Substitutions in an antibody against a bacterial dehydratase

The surface this antibody Fv covers is mostly loop: a cluster of histidines and small hydrophobic residues, with acidic side chains on neighbouring helices and strands. It belongs to a putative pterin-4-alpha-carbinolamine dehydratase from bacteria.

Target sequence: MTREEFEPMLKELKGWEIKNDERLLKSYKFNDFKSSLKLANEIGELAERENHHPDLLVRWGELGIELWTHAVGGLTESDFILAAKIDKIKE

Starting antibody: VH: QVQLKESGPGLVAPSQSLSITCTVSGFSLTKYLVHWVRQPPGKGLEWLGVIYRRGGASYNSALMSRVSISKDNSKSQVFLKMKSLQTDDTAMYYCARLNTEGGIKMIGLDYWGQGTSVTVSS VL: QAVVTQESALTTSPGETVTLTCRSSTGAITPAQLANWVQEKPDHLFTGLIGGTNNRFPGVPARFSGSLIGDKAALTITGAQTEDEAIYFCALVFSRDMVFGGGTKLTVL

Folding the sequences together gives this model.
Amino acid sequence: MTREEFEPMLKELKGWEIKNDERLLKSYKFNDFKSSLKLANEIGELAERENHHPDLLVRWGELGIELWTHAVGGLTESDFILAAKIDKIKE
Amino acid sequence: QVQLKESGPGLVAPSQSLSITCTVSGFSLTKYLVHWVRQPPGKGLEWLGVIYRRGGASYNSALMSRVSISKDNSKSQVFLKMKSLQTDDTAMYYCARLNTEGGIKMIGLDYWGQGTSVTVSS
Amino acid sequence: QAVVTQESALTTSPGETVTLTCRSSTGAITPAQLANWVQEKPDHLFTGLIGGTNNRFPGVPARFSGSLIGDKAALTITGAQTEDEAIYFCALVFSRDMVFGGGTKLTVL
Repeated sequence: MTREEFEPMLKELKGWEIKNDERLLKSYKFNDFKSSLKLANEIGELAERENHHPDLLVRWGELGIELWTHAVGGLTESDFILAAKIDKIKE
Repeated sequence: QVQLKESGPGLVAPSQSLSITCTVSGFSLTKYLVHWVRQPPGKGLEWLGVIYRRGGASYNSALMSRVSISKDNSKSQVFLKMKSLQTDDTAMYYCARLNTEGGIKMIGLDYWGQGTSVTVSS
Repeated sequence: QAVVTQESALTTSPGETVTLTCRSSTGAITPAQLANWVQEKPDHLFTGLIGGTNNRFPGVPARFSGSLIGDKAALTITGAQTEDEAIYFCALVFSRDMVFGGGTKLTVL
């Protein structure tokens, strides 16, 4: 996707950032490791249902999320659709 | 004129490694992605992987332990390497360009090479 | 891993309209799968036809069109020509892979 294509979709998301016009990133903060792992598992189940899989980095007090479409080398609508669904998990 | 051309060894012994070179012209490897695809005799197409504009690659998850893709932008060359070949790796091997110009609406493999035949036999 | 399914063979006549379909084991195909269509002619001559579901690449004849029909991606040839006898593959884009269908052999008699 070009910048003109993804900018409107980015505006509908909460706290996501774009890196190099190629990656969609978000980080959640917690006070322990257990909470990071729990959210990672919830996102993993969502990803399996949607057949679209993020990269997840589980750390003590933090969950990092990276979305992109590998065969395209960048962002597609699928990345933004999953990001929006992830936002709804932690509402 | 957009062109891609594969060059490979033809015959490879089992358990050995394969190297194929894709030479491109009419476009820049800094602007377009190149994919590798193979077709076993009498069968359909199997995606092998992709090389990105900035370097780095992604691979078919079923093959990722055996496949490596790299490139040399200045020579307009993309390289496919596979290790531990077996007889079922016998196929035509193709490189193809992913059209990324015009945004997501035009994404697809628009230009293909003629392919190179690889036979894995004792 | 997703399985992408196409008709194994179809027969048409010159001047007729024929539609080839592409289905995913993951569910309905939407624009998000970026369906693209490729033609294989003898001997191993591959040419891209359609990208992004419904957009013809430059130089592709106007009789070729792409669409979504129900849960499937479709390639329609309006007014088939004898030179359209070929094998047609769809490819779908998923988060980590690109997956080809098994191909449809189109015979034009």

All structures and outcomes here are computed predictions, untested by experiment. Numbering runs sequentially along each chain. Antibody residues are labelled heavy or light, and all others belong to the target.

At the start, both chains converge on the target loop from H70 to G73, while heavy CDR-H3 also reaches M1 and E5. Each variant is built on and compared with the baseline, the best design so far.

If the antibody is given heavy I104T + light T53K, it is predicted to bind better. The threonine gives up isoleucine's contact with T76 but stays against M1 and E5, adding a side-chain hydrogen bond to E5. Light K53 forms a salt bridge with E77 from a position that had no steady contact. Both changes plausibly suit this acidic patch, though their contributions cannot be separated. The pair becomes the baseline.

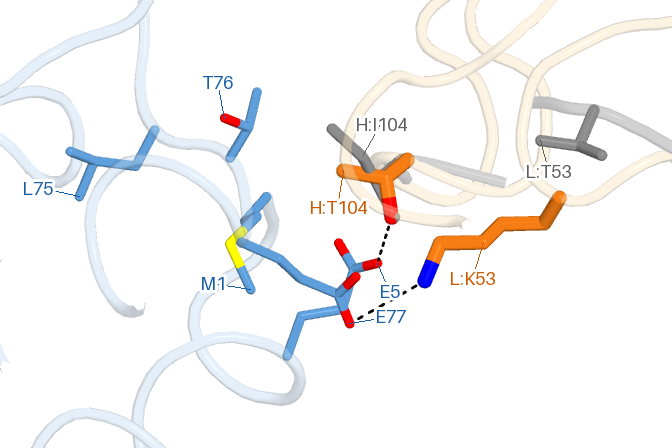
Heavy I104T + light T53K near target M1, E5, T76 and E77, with old side chains gray, new ones orange and target residues blue. Throughout, dashed lines are the polar contacts of just the one model drawn; a bond that most other predictions lack is treated as absent in the text.

For the heavy Y52K + light S95N variant, we'd expect binding on par with the baseline's. The lysine still lies against W68 and H70 but loses tyrosine's contact with G73. The asparagine adds a backbone hydrogen bond with A71, while heavy S58 loses its bond to H70. Gains and losses may cancel, and neither substitution is kept.

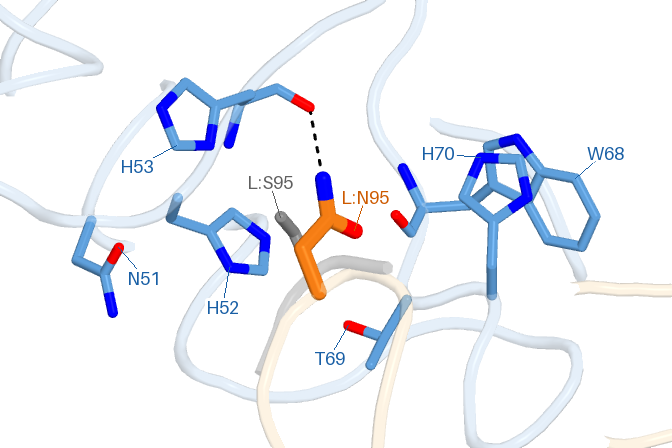
Light S95N beside target H52, H53 and H70.

Swap in heavy T104R + light R96T and predicted binding ends up far weaker. The new arginine reaches E77 for a salt bridge, but both hydrogen bonds to E5 disappear. Light T96 hardly reaches H70, against which the longer arginine rested. Either loss could outweigh the new charge pair.

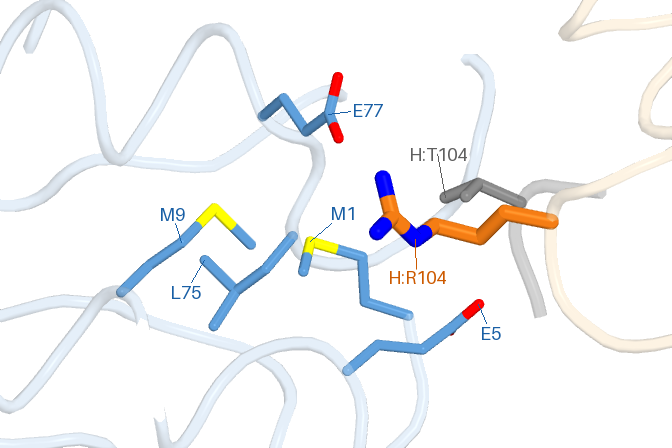
Heavy T104R among target M1, E5 and E77.

Heavy R54N + heavy S58I leaves the antibody a weaker binder in the prediction. The short, neutral asparagine loses the salt bridge with E22. Isoleucine still touches H70 but lacks the hydroxyl that bonded to it. Each substitution removes a polar interaction, so either may be responsible.

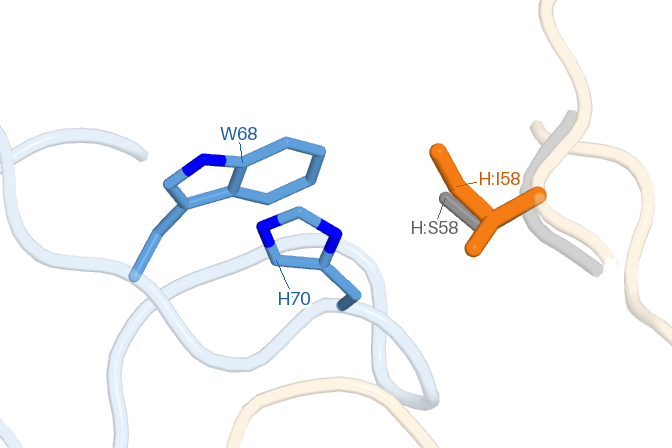
Heavy S58I next to target W68 and H70.

The predicted effect of heavy H35I + heavy K105N is that binding gets weaker. Heavy H35 touches A71 and hydrogen-bonds to its backbone, and isoleucine does neither. Heavy position 105 only grazes E5 with either side chain, making the histidine the likelier loss, although contacts also change at H70, T76 and S78.

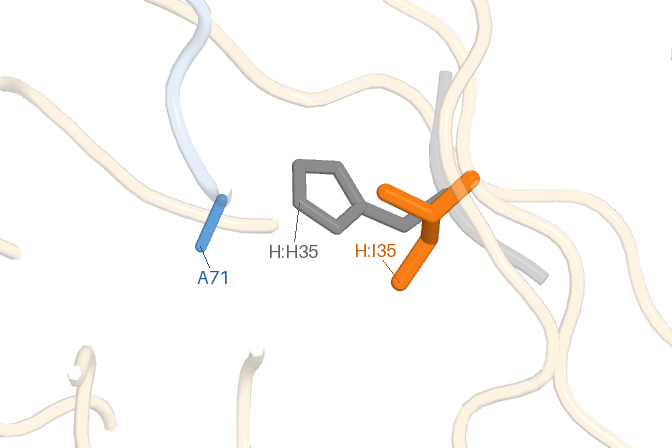
Heavy H35I beside target A71.

Given heavy T104I + light K53S, the antibody is predicted to bind worse. Isoleucine regains T76 but drops the side-chain bond to E5, and serine cannot replace lysine's salt bridge with E77. This roughly reverses the first variant, again without separating the two positions.

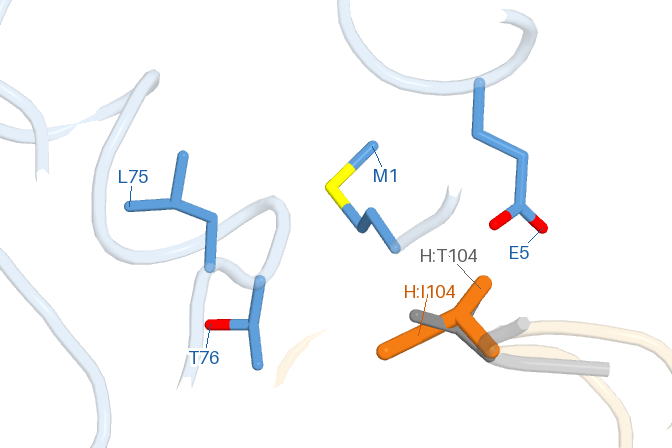
Heavy T104I near target M1, E5 and T76.

For the heavy Y52H variant, we'd expect stronger binding than the baseline's. The smaller ring stays against W68 but here loses tyrosine's contacts with H70 and G73. Elsewhere, heavy R54 settles against N20 and light M98 against A71. Histidine may let the surrounding loops fit better, though its own contacts do not explain the gain. It joins the baseline.

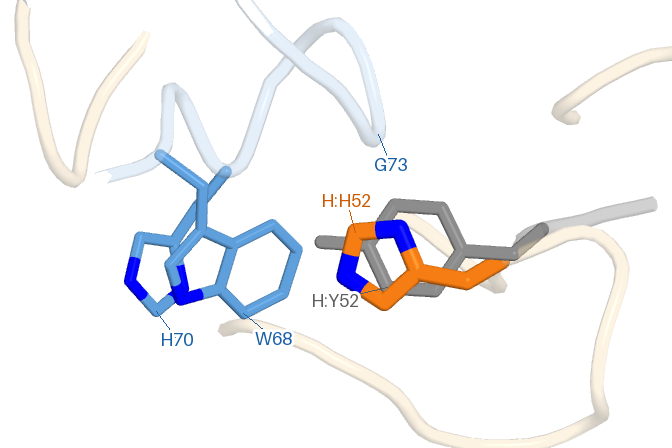
Heavy Y52H with target W68, H70 and G73.

Swap in light V93W + light R96S and the antibody ends up a far weaker binder in the model. Tryptophan makes fuller contact with A71 and V72, but heavy L33 and light M98 lose their hold on that pair, perhaps through crowding. Serine gives up arginine's salt bridge with D55 and its packing and hydrogen bond at H70. Both variants so far that shorten light R96 fare very poorly, which suggests that it matters, although neither changes it alone.

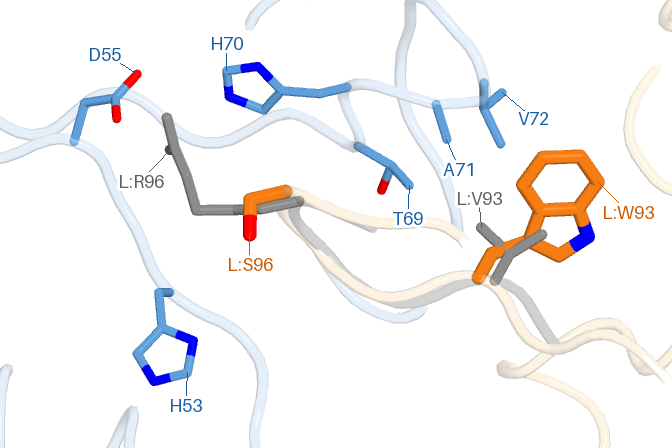
Light V93W + light R96S around target D55, H70, A71 and V72.

Light S95Q + light D97E leaves the antibody with stronger predicted binding. Glutamine keeps serine's contacts, adds packing against H53, and gains hydrogen bonds to the backbones of W68 and A71, the latter through its own backbone. Its longer, polar side chain seems well suited to reaching the target's main chain, even though heavy S58 loses H70. Light position 97 only brushes A71 before and after, so glutamine is the likelier contributor. Both substitutions enter the baseline.

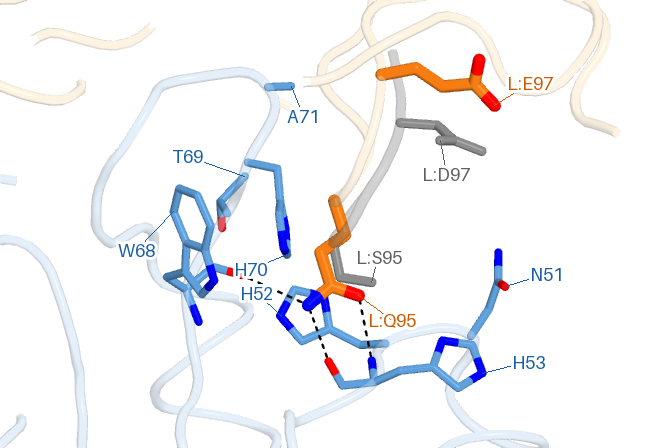
Light S95Q + light D97E beside target H52, H53, W68, H70 and A71.

The expected effect of heavy R54T + light Q95S is that binding gets weaker. Threonine loses arginine's contact with N20 and its salt bridge with E22, while serine loses the bonds to W68 and A71. Heavy S58 returns to H70, apparently without making up the difference.

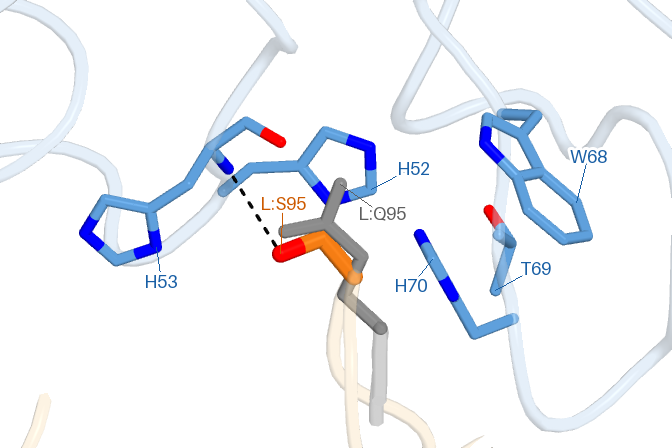
Light Q95S near target H53, W68 and H70.

If the antibody is given heavy T104S + light Q95S, it is predicted to bind worse. Heavy S104 keeps both hydrogen bonds to E5 but, lacking threonine's methyl group, no longer rests against M1. Light S95 again falls short of W68, and light V93 slips off V72. The bonds to E5 are evidently no guarantee against losses elsewhere.

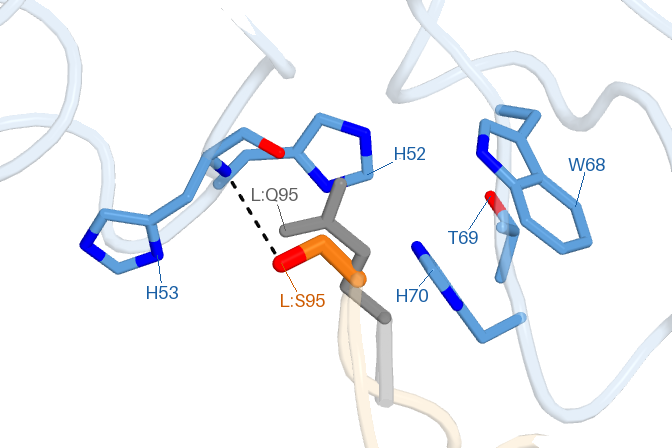
Light Q95S with target H52, H53 and W68.

For the heavy T104L + light Q95S variant, we'd expect weaker binding than the baseline's. Leucine spreads across M1, E5, T76 and E77, but its side chain cannot hydrogen-bond. The wider contact does not rescue a design that also lacks glutamine's bonds to W68 and A71.

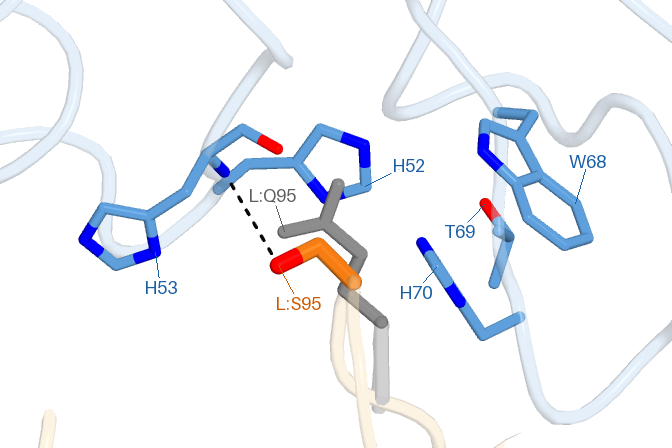
Light Q95S alongside target W68, T69 and H70.

Swap in light Q95F and modelled binding ends up far weaker. Phenylalanine lies against N51, H52 and S78, and the main-chain bonds with H70 and A71 survive, but the bonds to the backbones of H53 and W68 vanish. This single substitution isolates the position, and suggests that a bulky nonpolar ring is a poor exchange for an amide where backbone groups need partners.

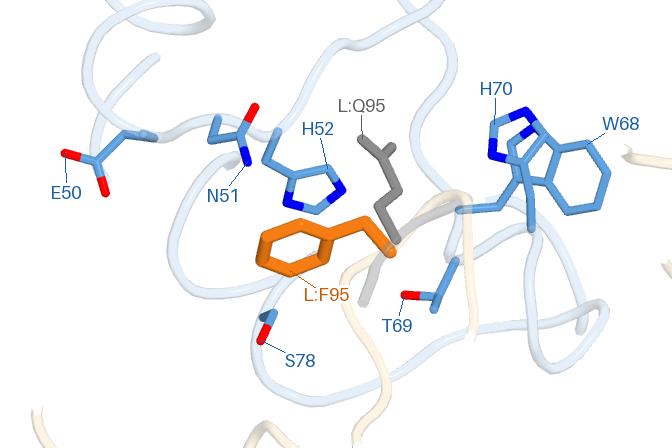
Light Q95F among target N51, H52, W68 and S78.

Heavy V50E + light Q95Y leaves the antibody a far weaker binder by prediction. Tyrosine touches H53 and H70 and bonds to D55, but glutamine's whole backbone network is gone. The antibody shifts on the target, breaking the bonds from heavy H35 to A71 and from heavy T104 to E5. Ring bulk may drive the shift, and heavy E50, only skimming H70 and A71, may add the cost of an unpaired charge.

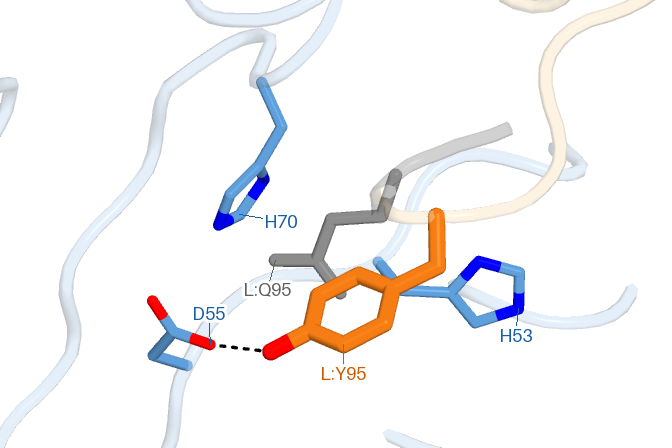
Light Q95Y near target H53, D55 and H70, with the old antibody laid onto the new pose.

The predicted effect of heavy G103S + light Q95S is that binding gets weaker. Heavy S103 gains a hydrogen bond to E5, which glycine scarcely reached, while light S95 gives up the bonds to W68 and A71. An extra bond at E5 seems not to repay that loss.

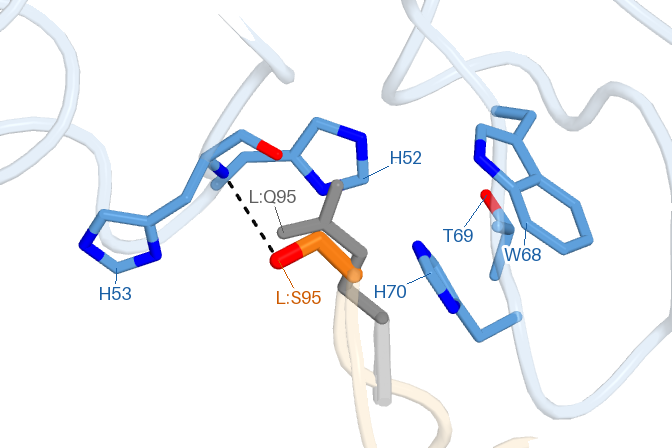
Light Q95S beside target H52, H53 and H70.

Given heavy R54Q + light Q95S, the antibody is expected to bind worse. Heavy Q54 is polar but uncharged, and loses both the salt bridge with E22 and the contact with N20. Light S95 sheds the same bonds as before. Every pairing with light Q95S so far falls behind, which points to the serine as a shared cause and leaves its partners' effects uncertain.

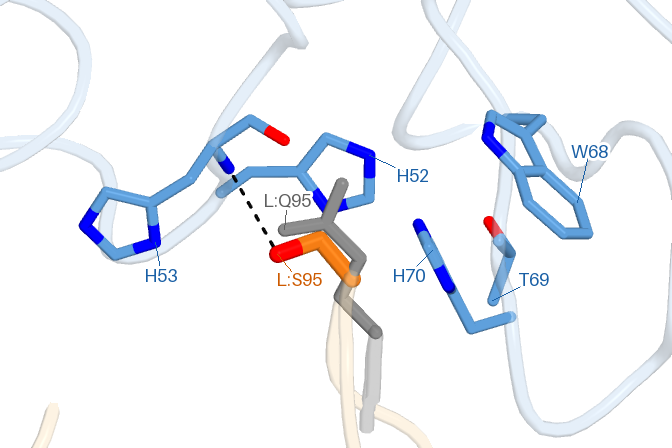
Light Q95S next to target H53, W68 and T69.

For the heavy T104A variant, we'd expect binding on par with the baseline's. Alanine loses the contact with M1 and the side-chain bond to E5, keeping only the backbone bond. Threonine's hydroxyl therefore looks dispensable, so the first variant's gain may owe more to light K53 or to removing isoleucine. The baseline keeps threonine.

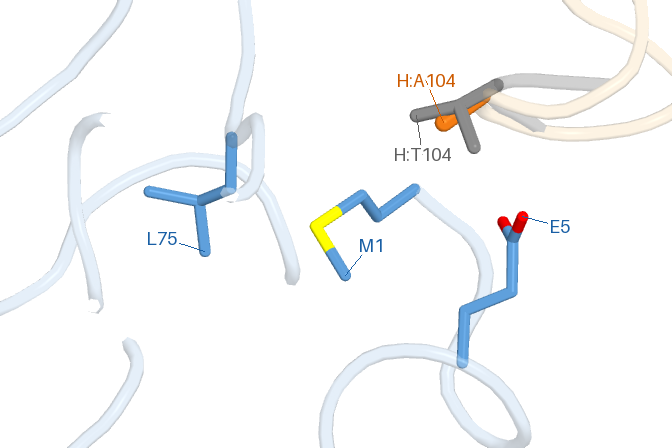
Heavy T104A near target M1, E5 and L75.

Swap in light V93T + light F94H and the antibody is expected to bind much like the baseline. Threonine loosens valine's contact with V72, histidine stays as marginal to the interface as phenylalanine was, and light L34 picks up T76. These modest changes in shape seem tolerated, but neither is kept.

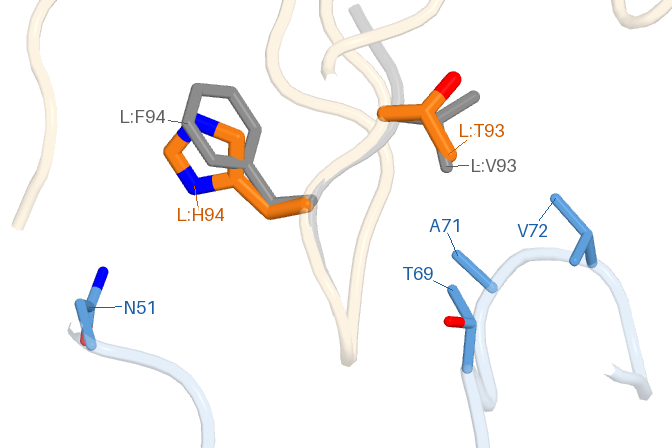
Light V93T + light F94H around target N51, T69, A71 and V72.

The best design overall carries heavy Y52H + heavy I104T + light T53K + light S95Q + light D97E. It is predicted to bind far better than the starting antibody, with a confidently modelled interface.

Final antibody: VH: QVQLKESGPGLVAPSQSLSITCTVSGFSLTKYLVHWVRQPPGKGLEWLGVIHRRGGASYNSALMSRVSISKDNSKSQVFLKMKSLQTDDTAMYYCARLNTEGGTKMIGLDYWGQGTSVTVSS VL: QAVVTQESALTTSPGETVTLTCRSSTGAITPAQLANWVQEKPDHLFTGLIGGKNNRFPGVPARFSGSLIGDKAALTITGAQTEDEAIYFCALVFQREMVFGGGTKLTVL

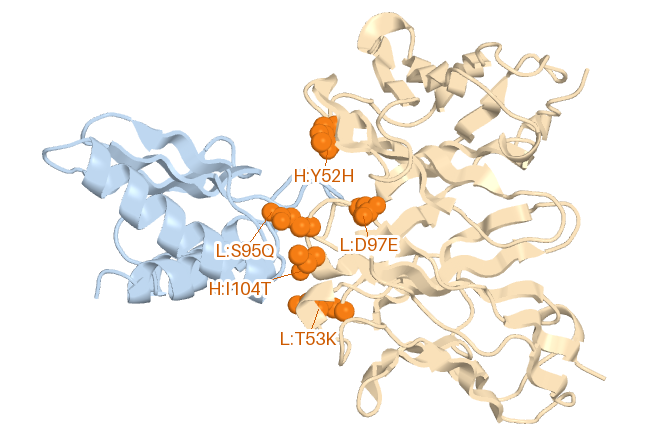
The whole final complex, with the target pale blue, the antibody pale orange and side chains that differ from the start as orange spheres.

The predictions favor a binder that hydrogen-bonds to the target's backbone at H53 and from W68 to A71. The clearest preference is glutamine at light 95, long and polar enough to bridge H53 and W68. Histidine is favored over tyrosine at heavy 52, where it rests against W68 and, in the final model, also bonds to the backbone of H70. Paired substitutions support keeping heavy H35 at A71 and light R96 along H70, while aliphatic side chains surround V72.

Around this centre, the predictions favor positive charges facing the target's glutamates, with heavy R54 at E22 and light K53 at E77, again on evidence from pairs. Heavy 104 does about equally well with threonine or alanine, both small and both preserving the backbone bond to E5. The changes to avoid are aromatic rings or a return to serine at light 95, shortening light R96, removing the flanking salt bridges, and adding bulk at the expense of hydrogen bonds to the target's backbone.